# Mutational analysis of a minibinder against a Pam3 gp18 domain-containing protein

The target was a cyanophage baseplate Pam3 plug gp18 domain-containing protein from Bacillales, or possibly one domain of it: MNFEYIEIEKELIPYRFEIELGAELFEMEINYNLQHDFFTVDLYKDDKVLIYGERVTYGVPLFEEVFDSRFPGPTIKPIDESGQEQRVTFENLNETVFLRLVNDL

The starting design was a 74-residue minibinder: DIYDEVQSYGPLIARILEDDDGNIYITILDKNDEFYIFYKDDGEWKVKKLTDSEAKKYHNSDGFVLIGYIPVIQ

The site comprised target strands carrying E29, N31, T40, D42 and K48 to R55, together with loops at L34 to H36 and E65 to F71. The binder met this surface with several strands, nearby loops and its second helix. All structures and binding effects were computed rather than measured, and may be mistaken. Each trial was made from, and compared with, the best design up to that point, called the baseline.

## Trial 1: A55K

Predicted affinity fell with A55K, and the mutation was dropped. In the binder's second helix, A55 had rested against target Y52, whereas the lysine variant could not be placed reliably on the target. A long, charged side chain probably did not fit where a methyl group had met the aromatic ring.

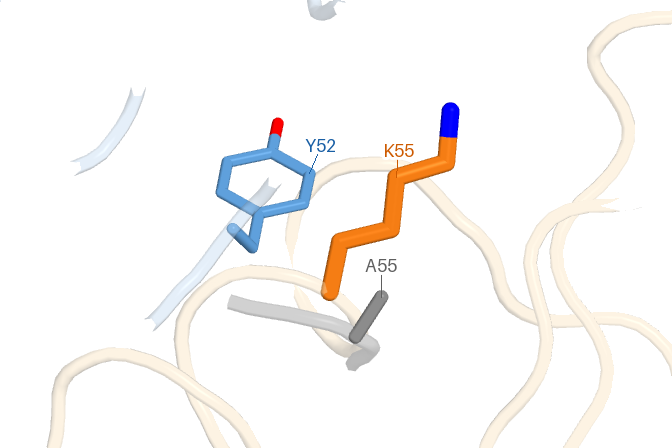
Binder A55K beside target Y52, with the old side chain in gray, the new one in orange and the target residue in blue. Throughout, dashed lines are the polar contacts of just the one model drawn; only those that persist from model to model count as bonds in the text.

## Trial 2: N60L

The N60L variant was predicted to bind worse and was set aside. Binder N60, in the second helix, had lain against target N31 and hydrogen-bonded to target T40 and D42. With leucine, no dependable binding geometry emerged. Leucine is similar in size but has no polar side-chain atoms, which suggests that those hydrogen bonds mattered.

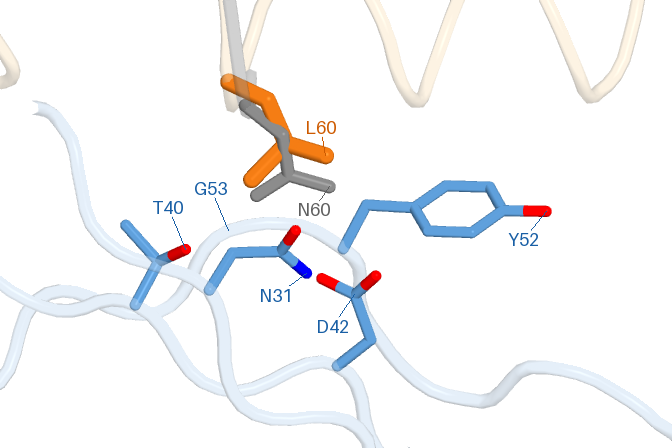
Binder N60L with target N31, T40 and D42.

## Trial 3: V72I

V72I left predicted affinity about the same, so the starting design remained the baseline. Both valine and isoleucine at this binder loop position leaned on target F67. The extra carbon apparently added little to an existing hydrophobic contact.

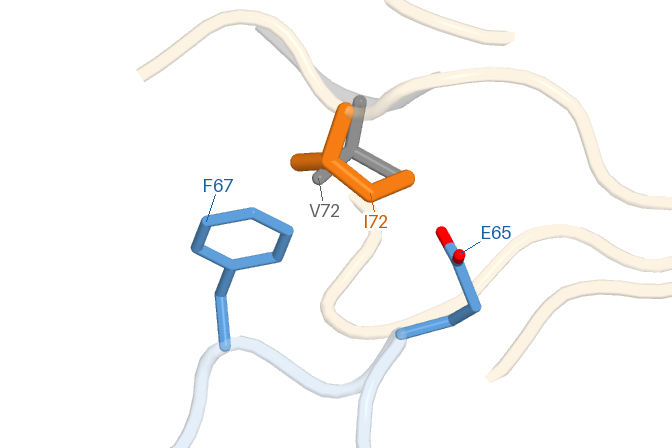
Binder V72I near target E65 and F67.

## Trial 4: L29K

With L29K, predicted affinity rose sharply, and the variant became the baseline. In the binder's second strand, L29 had only grazed target L50. Lysine formed hydrogen bonds to the backbone of target V49 and L50. Its amino group can donate to exposed backbone carbonyls, as a leucine side chain cannot, and this probably explained the gain.

The improvement came although the new positive charge lay near target R70. Binder D33 also stopped packing against target K48, and binder L66 lost its backbone hydrogen bond to target R55.

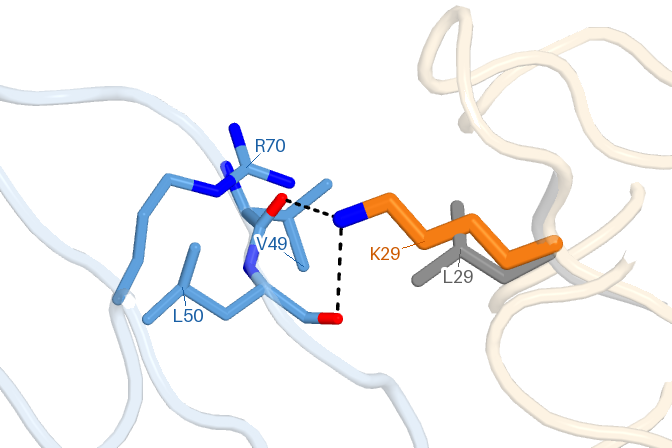
Binder L29K with target V49, L50 and R70.

## Trial 5: D20E/H59L/V72I

The combination D20E/H59L/V72I was predicted to bind far worse than the L29K baseline and was discarded. Binder D20, in a loop, had hydrogen-bonded to target Q35, while binder H59 and V72 had touched target Y52 and F67, respectively. The variant had no well-defined placement. Because V72I alone had been neutral in the starting design, D20E or H59L was the likelier cause, but the two could not be separated.

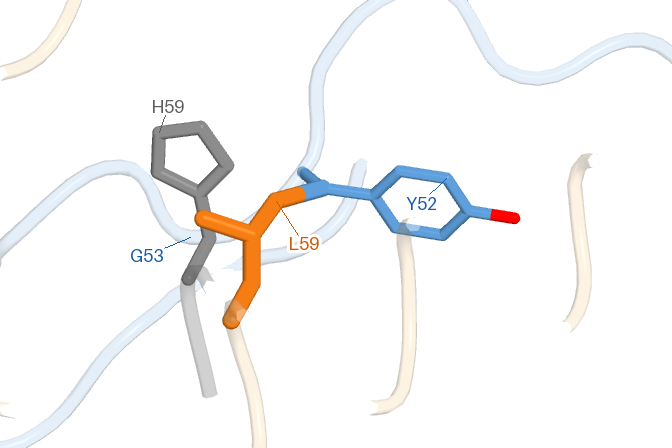
Binder H59L beside target Y52 and G53.

## Trial 6: I13P/K29M/H59L

I13P/K29M/H59L caused a large fall in predicted affinity and was not kept. Binder I13 had contacted target V66, binder K29 had bonded to the backbone of target V49 and L50, and binder H59 had met target Y52. No reliable complex was obtained for the variant. Proline may have distorted the first strand, methionine could not donate lysine's hydrogen bonds, and leucine removed a ring from the helix face. Any of these could have contributed.

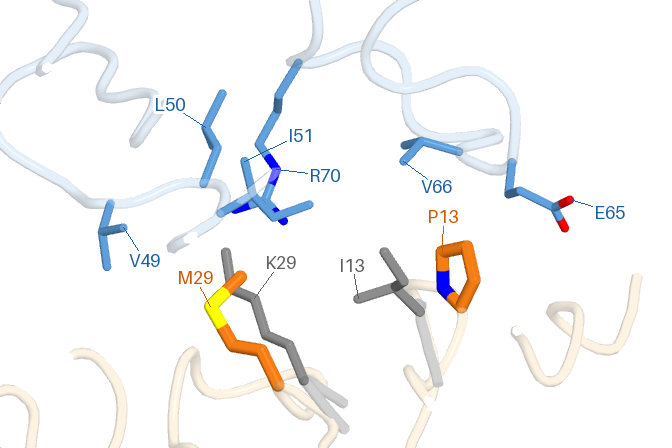
Binder K29M and I13P with target V49, L50, I51 and V66.

## Trial 7: H59Y

Predicted affinity fell steeply with H59Y, leaving the baseline unchanged. Like histidine, tyrosine at this position in the second helix packed against target Y52, and binder R15 even gained a salt bridge to target E54. The contacts therefore did not explain the loss.

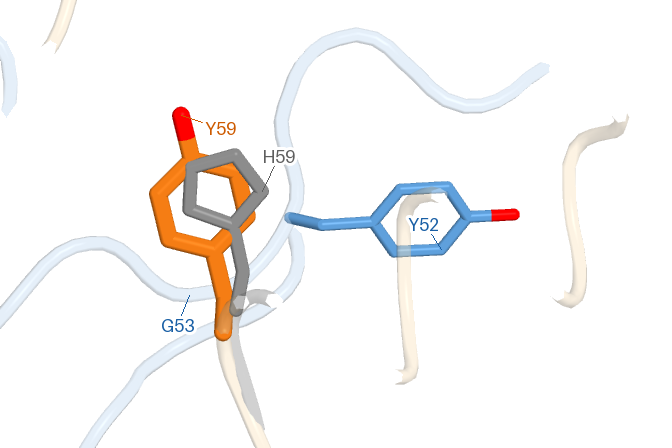
Binder H59Y beside target Y52 and G53.

## Trial 8: D33E

The D33E variant was predicted to bind worse and was not retained. From the binder's third strand, both aspartate and glutamate formed a salt bridge with target R70. Charge alone thus seemed insufficient. The shorter aspartate may have suited the spacing better, although the contacts showed no difference.

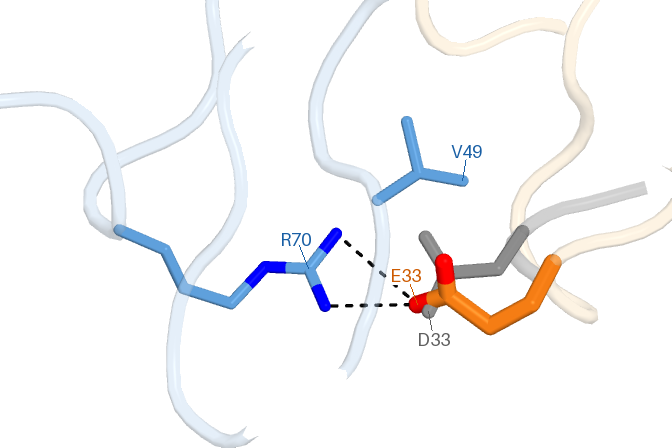
Binder D33E with target V49 and R70.

## Trial 9: D62A

Predicted affinity was essentially unchanged by D62A, and the baseline stood. Binder loop residue D62 had rested on target Q35, whereas alanine only brushed target N33. The carboxylate and its contact appeared to bring little net benefit.

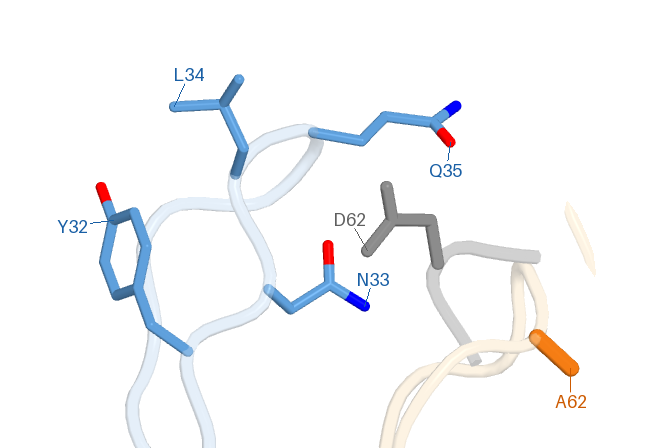
Binder D62A near target Y32, N33, L34 and Q35.

## Trial 10: R15Y

R15Y lowered predicted affinity and was dropped. In the binder's first strand, R15 had lain along target I51 and hydrogen-bonded to the backbone of target Y52. Tyrosine kept the I51 contact but bonded to target E54 instead. Elsewhere, binder H59 and V65 gained packing with target G53 and F38, and binder L66 recovered its backbone bond to target R55. These additions apparently did not make up for losing arginine's charge or its bond to the target backbone.

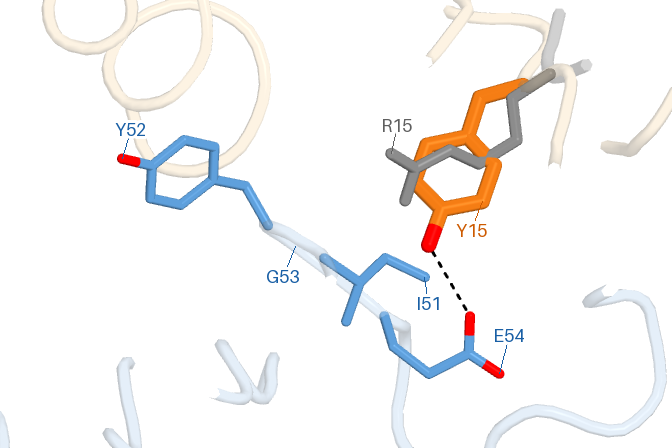
Binder R15Y with target I51, Y52, G53 and E54.

## Trial 11: L12Y

With L12Y, the design was predicted to bind much worse, so leucine was retained. Binder L12, in the first strand, had packed against target D68 and shared a backbone-to-backbone hydrogen bond with target F67. Tyrosine still touched target D68 and formed hydrogen bonds to it and to target R70, but the backbone pairing disappeared. The larger ring may have pushed the two main chains out of alignment.

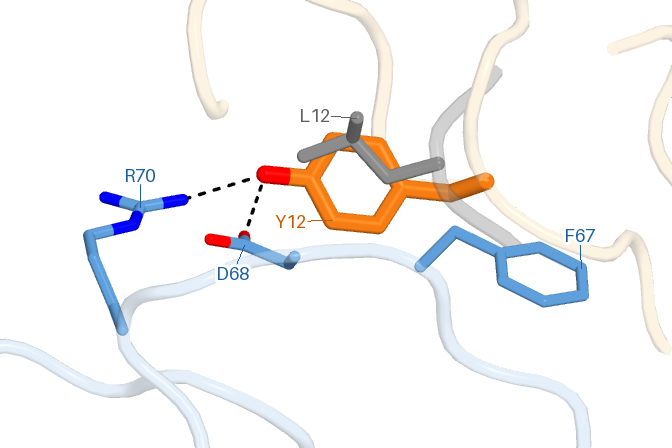
Binder L12Y with target F67, D68 and R70.

## Trial 12: R15L/D20N/D52I

R15L/D20N/D52I sharply reduced predicted affinity and was discarded. Binder R15 had engaged target I51 and the Y52 backbone, binder D20 had bonded to target Q35, and binder D52, in the second helix, had touched target Y52. The variant's position on the target was uncertain. Loss of arginine's polar end was a plausible contributor, in line with R15Y, but none of these substitutions was tested alone.

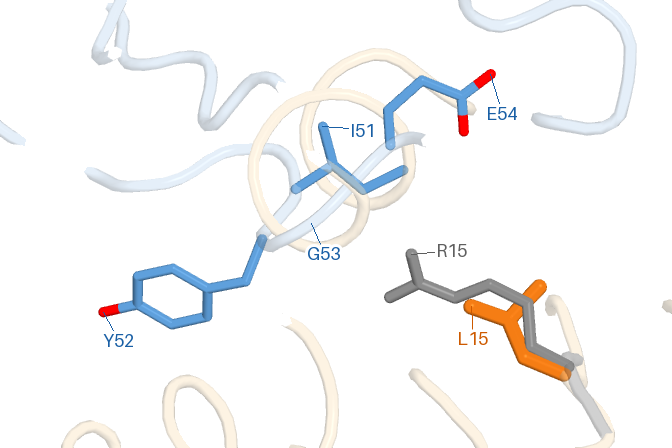
Binder R15L with target I51, Y52, G53 and E54, the variant superimposed on the earlier design's pose.

## Trial 13: K56M

Predicted affinity fell after K56M, which was not carried forward. From the second helix, binder K56 had both packed against target Y52 and formed a salt bridge with target E29. Methionine preserved only the packing. It resembles lysine's hydrocarbon stem without the charged tip, so the missing salt bridge was the likely cause.

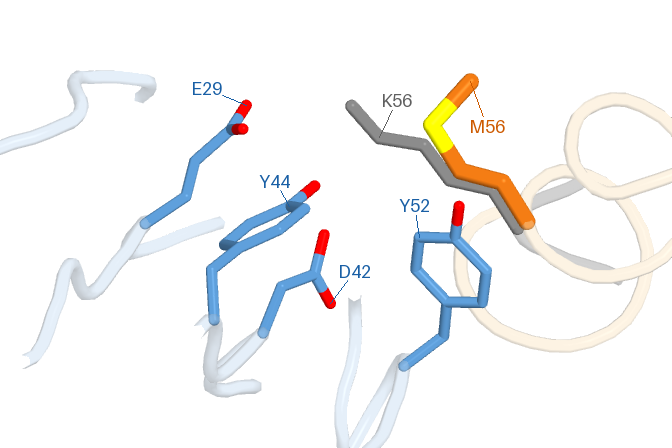
Binder K56M with target E29, D42, Y44 and Y52.

## Trial 14: D62N/G63N/Q74L

The D62N/G63N/Q74L variant was predicted to bind better, and all three mutations joined L29K in the baseline. All lay in binder loops. Where D62 had rested on target Q35, N62 packed against target N33 and hydrogen-bonded to the backbone of target L34. Binder N63 lightly touched target Q35, whereas glycine had lacked a steady partner. Binder L74 only grazed target F67, against which Q74 had packed. The bond to the target backbone was a plausible source of the gain, but no mutation could be credited individually.

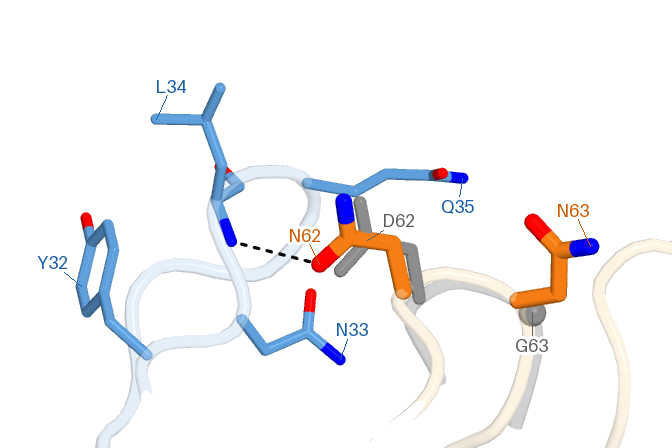
Binder D62N and G63N near target Y32, N33, L34 and Q35.

## Trial 15: D33W

D33W brought a large fall in predicted affinity from the new baseline and was rejected. Tryptophan spread across target K48, L50 and R70, but the salt bridge between binder D33 and target R70 was gone. Binder K29 also no longer lay close to the like charge of target R70. Neither that relief nor the added packing compensated, suggesting that this basic patch favored a compact acidic partner, consistent with D33E.

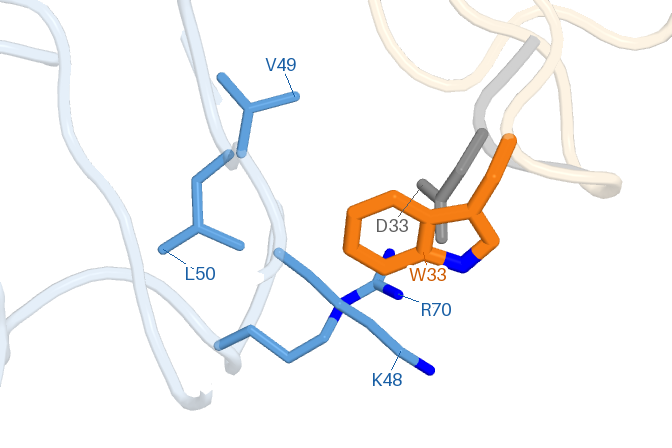
Binder D33W with target K48, V49, L50 and R70.

## Trial 16: F35Y

The design carrying F35Y was predicted to bind worse, and phenylalanine stayed. In the third strand, binder F35 had packed against target V49 and Y52. Tyrosine kept the Y52 contact and hydrogen-bonded to that residue's backbone, but lost target V49. Binder I13 also lost contact with target I51, and binder Y69 its hydrogen bond to target E54. Accommodating the hydroxyl may have shifted the surrounding interface.

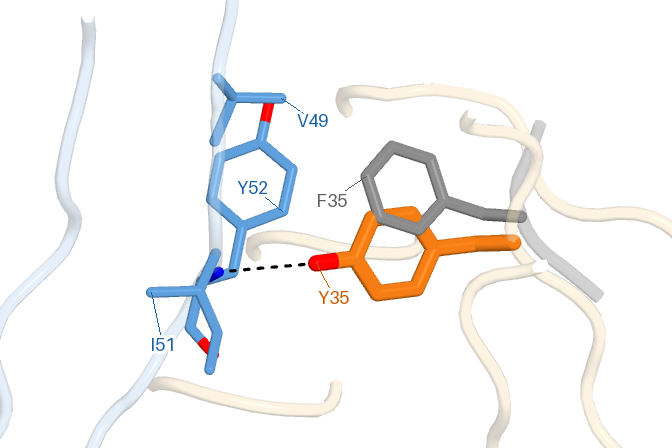
Binder F35Y with target V49, I51 and Y52.

## Trial 17: L66D

Predicted affinity rose with L66D, which entered the baseline. In the binder's fifth strand, L66 had made only glancing contact with target G53 and R55, whereas D66 hydrogen-bonded through its backbone to target R55. Binder R15 gained a bond to the backbone of target G53, binder K29 packed against target L50, and the backbone of binder S61 bonded to target N33.

Leucine had made the same backbone bond in some earlier designs, so that bond did not require aspartate. A smaller, negative side chain near target R55 may instead have helped the surfaces settle together.

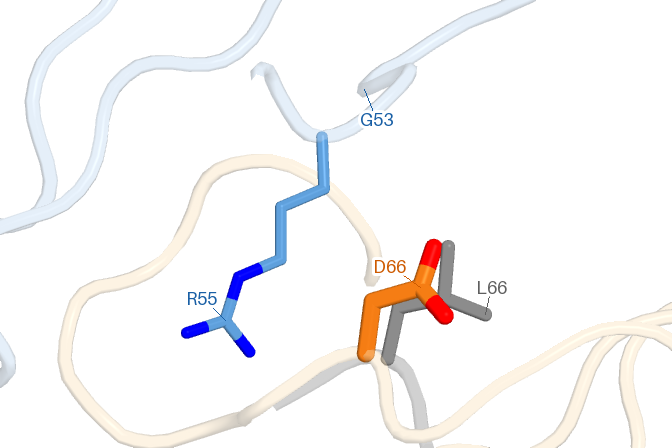
Binder L66D beside target G53 and R55.

## Final design: L29K/D62N/G63N/L66D/Q74L

The best design came from trial 17. It was predicted to bind far better than the starting design, and its interface was modelled with confidence.

Final sequence: DIYDEVQSYGPLIARILEDDDGNIYITIKDKNDEFYIFYKDDGEWKVKKLTDSEAKKYHNSNNFVDIGYIPVIL

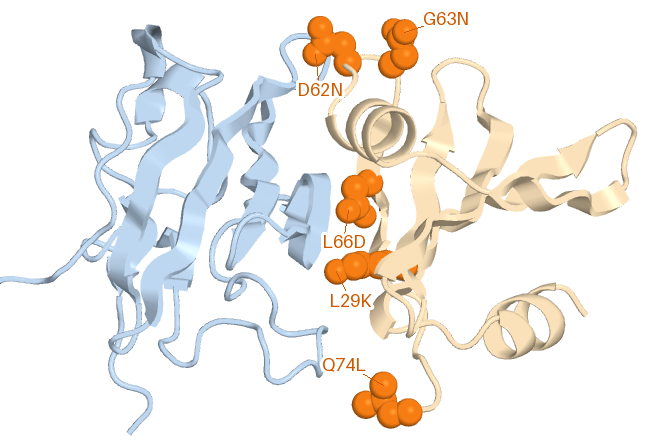
The final complex, with the target in pale blue, the binder in pale orange and the side chains that differ from the start as orange spheres.

## What this target wants from a binder

The predictions favored a binder that combined hydrogen bonds to the target backbone from V49 to G53 with close packing around target Y52. Long, basic side chains at binder positions 15 and 29 supplied the bonds, and L29K gave the largest predicted gain. Binder F35, D52, A55, K56 and H59 surrounded target Y52. Among the residues tried, the preferred ones were phenylalanine at 35, a small alanine at 55 and histidine at 59.

Around this core, the models favored matched polar partners: a short acid at binder 33 for target K48 and R70, lysine at binder 56 for target E29, asparagine at binder 60 for target T40 and D42, and aspartate at binder 66 near target R55. Binder loop positions 62 and 72 were more tolerant, and N62, N63 and L74 were supported only as a group.

The predictions argued against replacing those polar partners with hydrophobic residues, and against enlarging binder residues 12, 33, 35, 55 or 59. Tyrosine lowered predicted affinity wherever it was introduced, even when it added hydrogen bonds, so a new contact had to be weighed against the fit it might disturb.